# Mutating a minibinder against a Phnomibacter peptidase

The target was a peptidase from Phnomibacter. The site lay almost entirely in its loops, which present a mixture of aromatic, aliphatic and polar side chains along with exposed backbone.

Target sequence: MDSANTNTSLSAKRDSLRAILPQWLRSKNFNTTEVIIADLSMHSGLPRMVLMDVLTGKVLDSGMVAHGAGGDAFAATARFSNVPNSYCSSLGRYRIGGSYKGNFGKAYKLHGLDASNSNAFERLVVLHAYDCVPDTIPYPDMICNSLGCPMISYAFLNRLSKKIAASDKPMLLWIIN

Starting 68-residue minibinder: DIEEDLRETFGTKGKFKVKKVKRSIYVRIESKEKLFDIPVGSNLAGYKILKVYVLQKNDVYLYNLKIE

Co-folded model of the target and the binder:
């Protein structure tokens, strides 16, 4: 995998987000030091979900994330919809809510904060793990689809869970394209 | 036709999408019923099953298959 290529593309988008993140995070009483960004315009076999330091833009952790099967399930990149039962991923900012134990272990409820993802709770969009998401980069192979949830590996979710649990304020997940 | 073979095997109980990427064949099956067990290494309609992953949301099952 070409780390420089991946970092450069996502780095440019991260810089744009960093321009607006500090004020937005403070105004919403979110964790202002770290955010999670998933760039679903990237190929599903690349580490397109990152934990990022807001101040510096440094990628602290990364991994693959599966997108929803709705629309063109076999596109390497996601198709987006907020419609219930579309099984698409939804663009926008999410508050990472409470954890619970689901069918695939620990999961986090996701609360949509934008018009594009306002139905996330109704659609049962959660952050969860499943074995079909690898820890090593499979590119150029695509990975599995979810039924709309951002779905990651167990190891990656375990690492993110520690960050979420340590945060005294809500953490942001921002799904972009 | 892989999709036709799969429908015959499972009685056409869902949405089947198939995509060939180089040497890999990816199958997605959305079904309101749980399908029979599809063990890795077995043959399905003349194709060897390399990976099988099943997700459920409400009354919908999504099968993610990789075959050759």
């Amino acid at each position: 995998m070409d780390s420089a290529n991946t970092n450069t593309s996502l780095s440019a988008k991260r810089d744009s987000l960093r321009a607006i993140l500090p004020q937005w995070l403070r105004s919403k009483n979110f964790n202002t030091t770290e955010v999670i960004i998933a760039d679903l315009s990237m190929h599903s076999g690349l580490p397109r979900m990152v934990l990022m330091d807001v101040l510096t833009g440094k990628v602290l952790d990364s991994g693959m994330v599966a997108h929803g099967a709705g629309g063109d399930a076999f596109a390497a990149t996601a198709r987006f919809s907020n419609v219930p039962n579309s099984y698409c991923s939804s663009l926008g900012r999410y508050r990472i809510g409470g954890s619970y134990k689901g069918n695939f272990g620990k999961a986090y409820k996701l609360h949509g904060l934008d018009a594009s993802n306002s139905n996330a709770f109704e659609r049962l969009v959660v952050l969860h793990a499943y074995d079909c998401v690898p820890d090593t980069i499979p590119y150029p192979d695509m990975i599995c689809n979810s039924l709309g949830c951002p779905m990651i590996s167990y190891a990656f979710l375990n690492r993110l869970s520690k960050k979420i649990a340590a945060s005294d304020k809500p953490m942001l997940l921002w799904i972009i394209n | 036709d892989i999709e036709e073979d799969l429908r015959e095997t499972f009685g056409t109980k869902g949405k089947f999408k198939v995509k060939k990427v180089k040497r890999s064949i990816y199958v997605r099956i959305e079904s309101k019923e749980k399908l029979f067990d599809i063990p890795v290494g077995s043959n399905l309609a003349g194709y060897k099953i390399l990976k099988v992953y099943v997700l459920q949301k409400n009354d919908v099952y999504l099968y993610n298959l990789k075959i050759e």

All structures, and every verdict on whether binding rose or fell, were computed rather than measured. Each mutant was made from, and compared with, the best design so far, here called the template.

The starting binder met the target with its β-strands. Strands 1 and 2 lay against target F74, strand 4 ran alongside target Y130, and strand 5 covered the target's C144–L147 stretch.

## K22S, Y26F and N64Q

Binder K22, in a loop, grazed target P140. Y26, on strand 2, lay against target F74 and M142 and hydrogen-bonded to D141, while N64, on strand 5, touched target C144 and bonded to the N145 backbone. Given K22S, Y26F and N64Q, the binder was predicted to bind better, and this mutant became the template.

S22 made no lasting contact. F26, lacking the hydroxyl, kept only target F74, and Q64 retained the backbone bond while also resting against target N145. Binder L62 lost target A69, N145 and S146. The longer amide may have fitted better, but no single mutation can be credited.

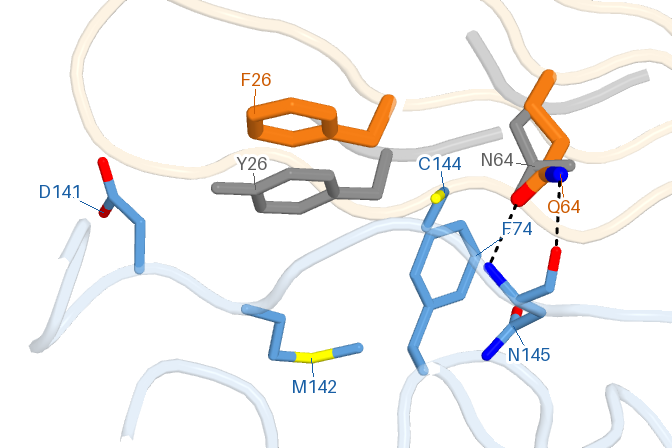
Y26F and N64Q, with old side chains in gray, new ones in orange, and target F74, D141, M142, C144 and N145 in blue. In every panel, a dashed line is a polar contact in that particular model; some don't hold up in repeat predictions, and the text doesn't count them.

## E30D, Y53R and K57R

Binder E30, on strand 2, brushed target Y87. On strand 4, Y53 covered target Y130, D131 and C132, and K57 lay against target Y87 and L147 while bonding to the backbone of R123 and L124. With E30D, Y53R and K57R, predicted affinity fell sharply.

No reliable pose emerged. Arginine may have been a poor substitute for the tyrosine ring or for lysine's compact tip, but the effects could not be separated.

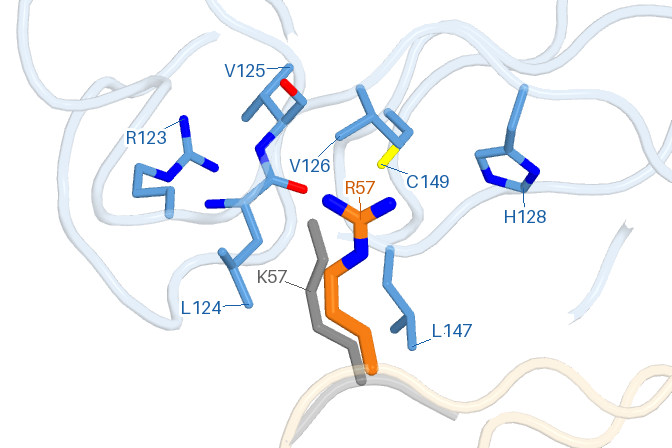
K57R, laid onto the template's pose, with target R123, L124, V125, V126, H128, L147 and C149.

## K17Q, R28L and L62R

Binder K17 (strand 1) and R28 (strand 2) both touched target F74, and bonded to the G71 backbone and to N145, respectively. L62, on strand 5, met target L147. According to the model, K17Q, R28L and L62R together probably lowered affinity greatly.

The mutant could not be placed with confidence. It had traded away a hydrogen-bonding arginine and put a charge at a hydrophobic contact, either of which could have hurt.

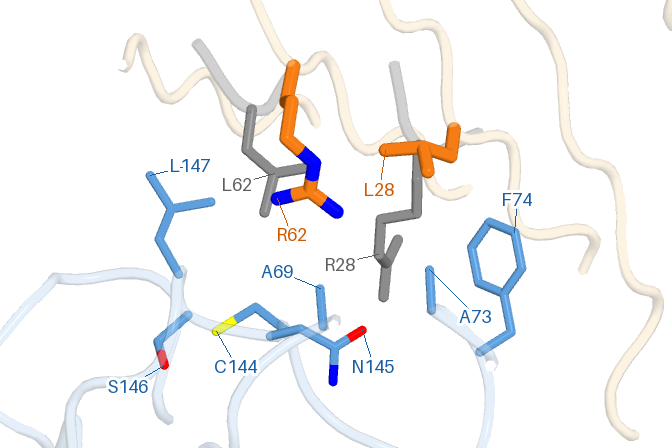
R28L and L62R with target A69, A73, F74 and C144 through L147.

## V54F

Binder V54, on strand 4, hydrogen-bonded through its backbone to target Y130. With V54F, the binder was expected to bind less well.

The bond survived and the ring gained no contact, so the contacts did not explain the loss.

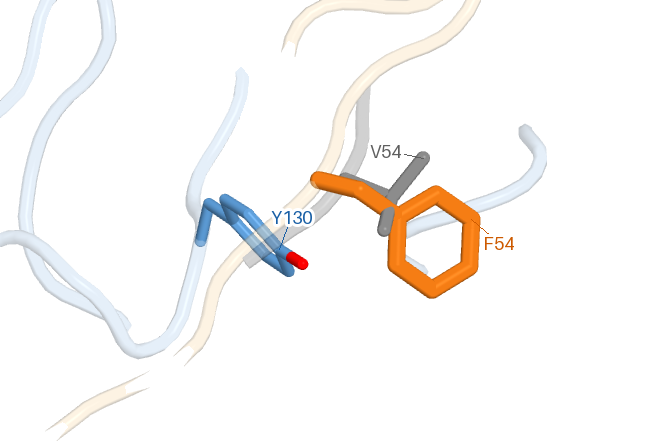
V54F beside target Y130.

## K57W

Binder K57 reached past target Y87 and L147 to the backbone of R123 and L124. When K57W was introduced alone, computed affinity dropped steeply.

There was no trustworthy pose to inspect. Lysine offers a slim hydrocarbon stem ending in a donor for backbone carbonyls, an arrangement that a rigid indole presumably could not reproduce.

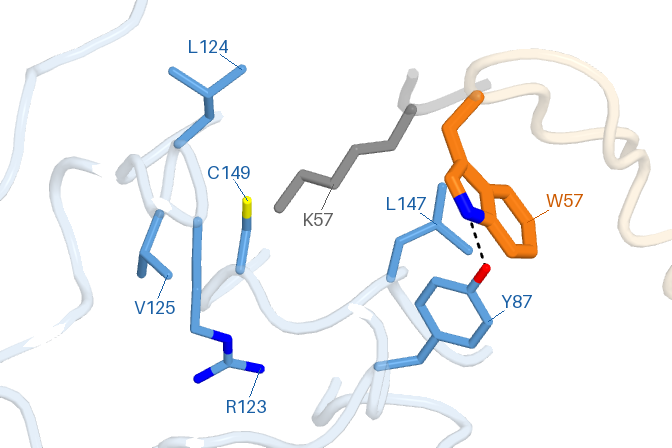
K57W with target Y87, R123, L124, V125, L147 and C149.

## Q64V

Binder Q64 rested on target C144 and N145 and bonded to the latter's backbone. By the model's estimate, Q64V probably weakened binding severely.

The binder's placement became uncertain. Valine is short, branched and unable to hydrogen-bond through its side chain, so it likely suited this exposed backbone less than either amide had.

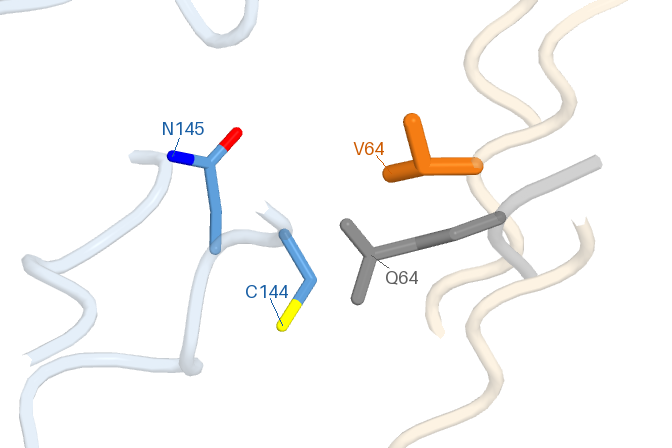
Q64V with target C144 and N145.

## Q56I

Binder Q56, on strand 4, only skimmed target L147. Given Q56I, the binder was predicted to bind worse.

Isoleucine made the same marginal contact, while binder K17 lost its bond to the target G71 backbone. That suggested an indirect effect on how the sheet sat.

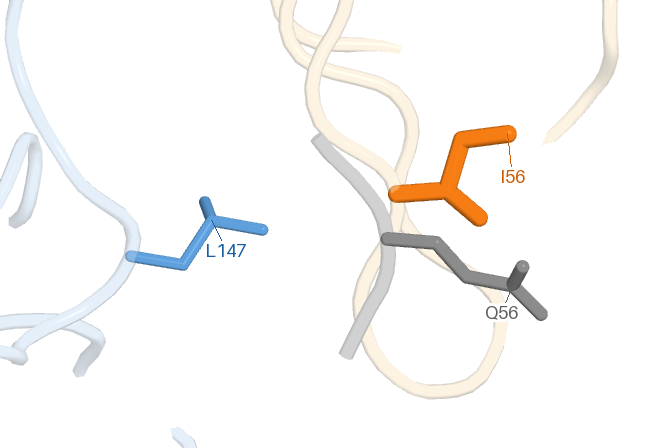
Q56I near target L147.

## K19P and Y53L

Binder K19, on strand 1, leaned on target F74, and Y53 spanned target Y130 to C132. Once K19P and Y53L were made, modelled affinity fell a long way.

No dependable complex was found. Proline may have distorted the strand, or leucine may have covered too little of the surface under the tyrosine ring.

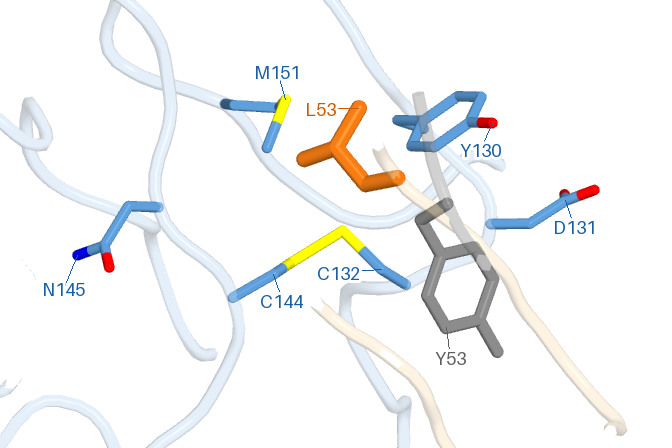
Y53L with target Y130, D131, C132, C144, N145 and M151.

## L62V

Binder L62 sat against target L147. The calculation indicated that L62V probably cost a great deal of affinity.

This mutant had no well-defined pose. Since valine is also hydrophobic, I would infer that leucine's reach and shape mattered here.

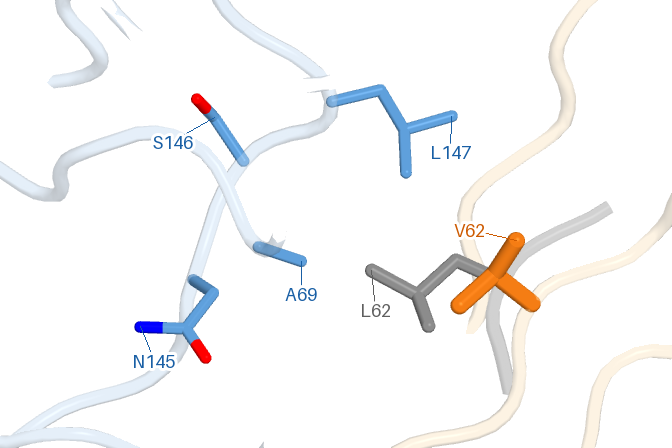
L62V with target A69, N145, S146 and L147.

## R28N, L55W and L62N

Binder R28 engaged target F74 and N145, and L62 touched target L147. L55, on strand 4, nestled among target F104, Y130, S146, L147 and M151. Carrying R28N, L55W and L62N, the binder was expected to bind more weakly.

It adopted a different pose, with W55 on target M142 and C144, N62 just reaching target F74, and N28 without a stable partner. Tryptophan may have been too large for the leucine's niche, though either asparagine could also have contributed.

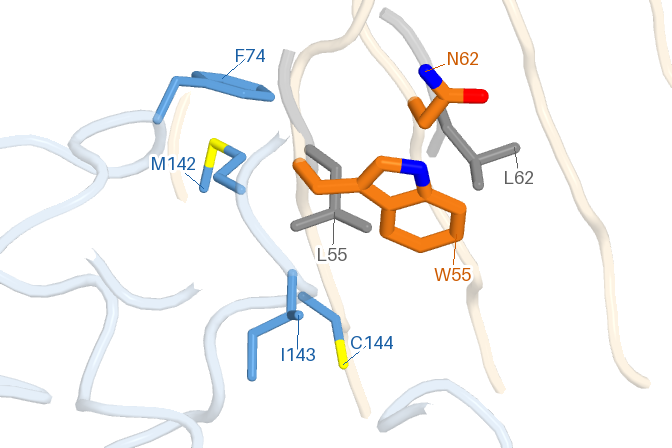
L55W and L62N, with the template laid onto the mutant's pose, beside target F74, M142, I143 and C144.

## V60A

Binder V60, on strand 5, pressed against target Y87. With V60A, predicted affinity declined.

Alanine scarcely reached the tyrosine, so the likely cause was lost hydrophobic contact with its ring.

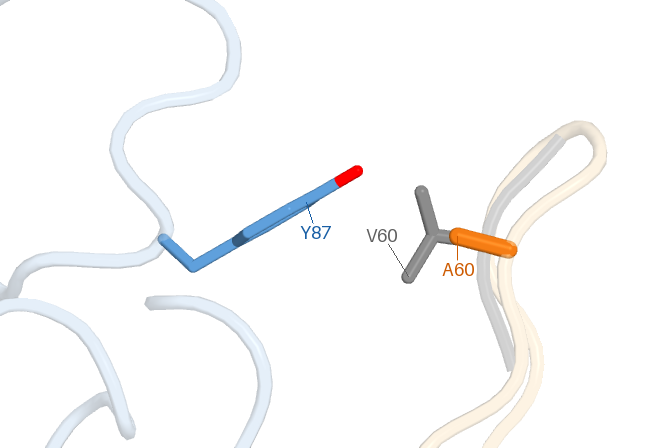
V60A beside target Y87.

## T12V

Binder T12 lay in a loop and had no persistent contact with the target. According to the model, T12V probably raised affinity, and the mutant became the template.

V12 also stayed off the target, but the interface adjusted. Binder S22 bonded to target D141, and F26 gained target M142 and I143. Meanwhile binder R28 lost its bond to target N145, and L55 and Q64 drew away from target S146 and C144, respectively. Any benefit was presumably indirect.

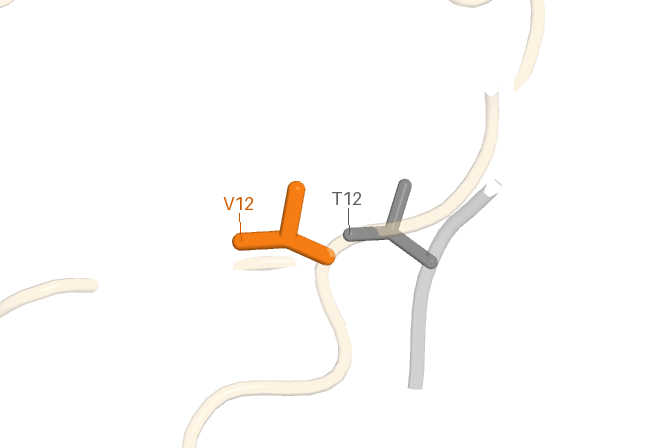
T12V, with the earlier binder laid onto the mutant's pose and no target residue near enough to draw.

## E4K

Binder E4, in the first helix, had no steady partner on the target. Given E4K, the binder was predicted to bind more tightly, and the mutation was carried forward.

K4 found no partner either. Binder R28 gained target G71, while K19 eased off target F74 and F26 left target M142. The charge reversal might have suited a site bearing several aspartates, but the contacts offered no clear explanation.

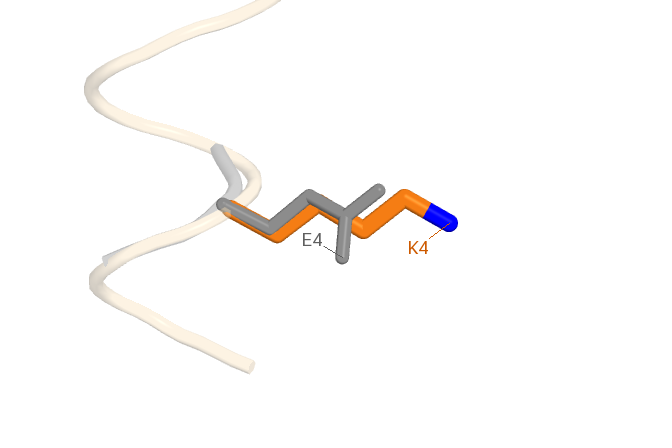
E4K, with the earlier binder laid onto the mutant's pose and no target residue within drawing range.

## K19A and L35N

By now binder K19 only brushed target A73 and F74, and L35, in a loop, made no regular contact. With K19A and L35N, computed affinity rose, and both entered the template.

A19 kept the same light touch, N35 remained off the target, and binder F26 lost a contact with target C144. The lysine seemed dispensable, but neither the reason for the gain nor the mutation responsible was evident.

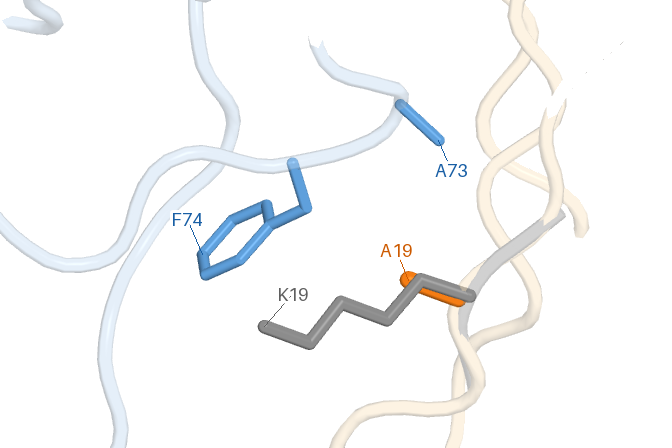
K19A with target A73 and F74.

## Q64Y

In this template, binder Q64 made only glancing contact with target C132 and C144. By the model's estimate, Q64Y probably reduced affinity drastically.

Y64 bonded to the target M142 backbone and lay on I143 and C144. Across the sheet, binder K17 and A19 settled against target F74, but K17 lost its G71 bond, V21 lost target F74, and F26 lost target A73. The bulky ring apparently won local contacts at the expense of the fit elsewhere.

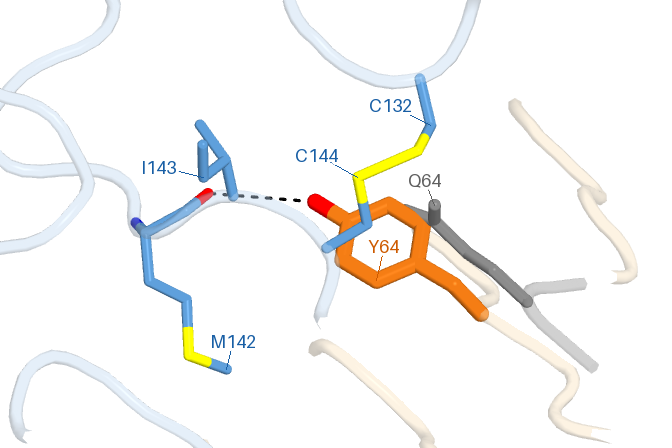
Q64Y with target C132, M142, I143 and C144.

## R28Q

Binder R28 now stretched along target G71, D72 and A73. With R28Q, the binder was expected to bind far worse.

Q28 touched target F74 instead. Binder V21 and F26 shifted toward target M142, and binder K17's bond to target G71 disappeared. Arginine's length, and perhaps its charge near target D72, seemed to keep the sheet aligned with this loop.

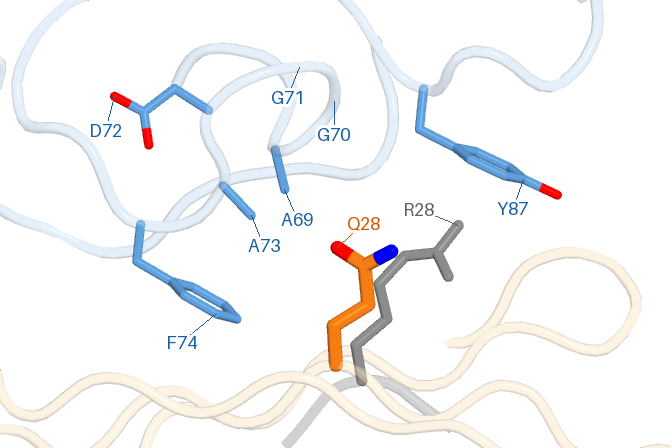
R28Q with target A69 through F74 and Y87.

## K17M, R28Q and V60Q

Binder K17 bonded to the target G71 backbone, R28 followed the same loop, and V60 contacted target Y87 and L147. When K17M, R28Q and V60Q were combined, predicted affinity plunged.

M17, with no side-chain donor, lay on target F74. Q28 bonded to target N145, Q60 kept only target Y87, and binder Y53 lost target D131. R28Q alone had already produced a large predicted loss, so the share of the other mutations remained unclear.

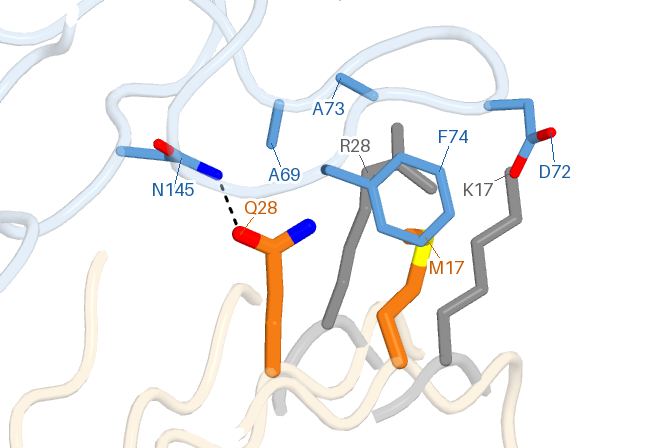
R28Q and K17M, with the template laid onto the mutant's pose, near target A69, D72, A73, F74 and N145.

## L55H and L62W

Binder L55 occupied its niche among target F104, Y130, S146, L147 and M151, while L62 touched target A73, N145 and L147. The calculation indicated that L55H and L62W probably lowered affinity by a wide margin.

H55 kept all those neighbours except S146, and W62 met target A69, F74 and L147. Binder K17 gained a salt bridge to target D72 and S22 a bond to target D141, but K57 lost its bond to target L124 and V60 lost target L147. A polar ring in a greasy niche, crowding by tryptophan, or both may have outweighed the new polar contacts.

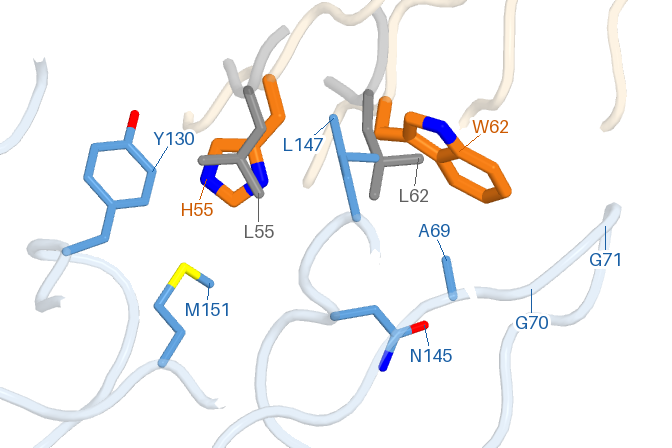
L55H and L62W with target A69, G70, G71, Y130, N145, L147 and M151.

## The resulting design and what the target favored

The best design was the K19A and L35N mutant, which also carried E4K, T12V, K22S, Y26F and N64Q. It was predicted to bind far better than the starting binder, and its interface was modelled with confidence.

Final sequence: DIEKDLRETFGVKGKFKVAKVSRSIFVRIESKEKNFDIPVGSNLAGYKILKVYVLQKNDVYLYQLKIE

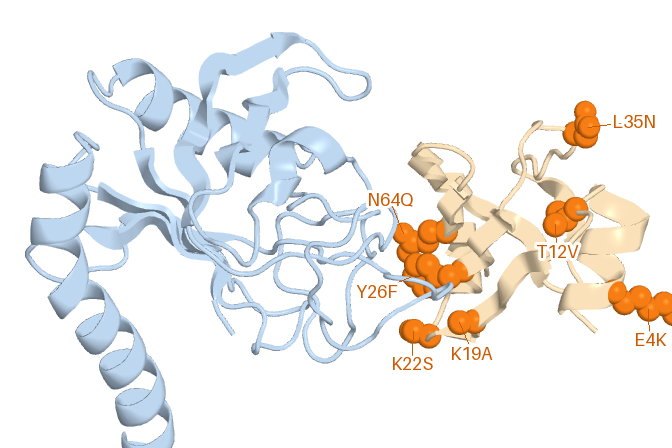
The final complex, with the target in pale blue, the binder in pale orange and the side chains that differ from the start as orange spheres.

The predictions favored a hydrophobic centre of moderate bulk, with binder L55, V60 and L62 gathered around target L147. Shortening position 60 or 62 was harmful on its own. The case for leucine at 55, and for tyrosine at 53 over target Y130 to C132, rested on contacts and combined mutations.

Around that centre, they favored long, basic side chains against the target's loops: binder K57 reaching the R123 and L124 backbone, R28 lying along G71 to A73 and, less certainly, K17 bonding to G71. Binder V21 and F26 on target F74, the V54 backbone on target Y130, and N58 bonded to target N85 and Y87 completed the interface. At binder position 64, an amide fared better than valine or tyrosine.

The predicted gains came from mutations at the rim or away from the interface. The models thus favored preserving the central side chains, and avoiding aromatic bulk at binder positions 54, 57 and 64, isoleucine at 56, and shorter residues at 28, 60 and 62.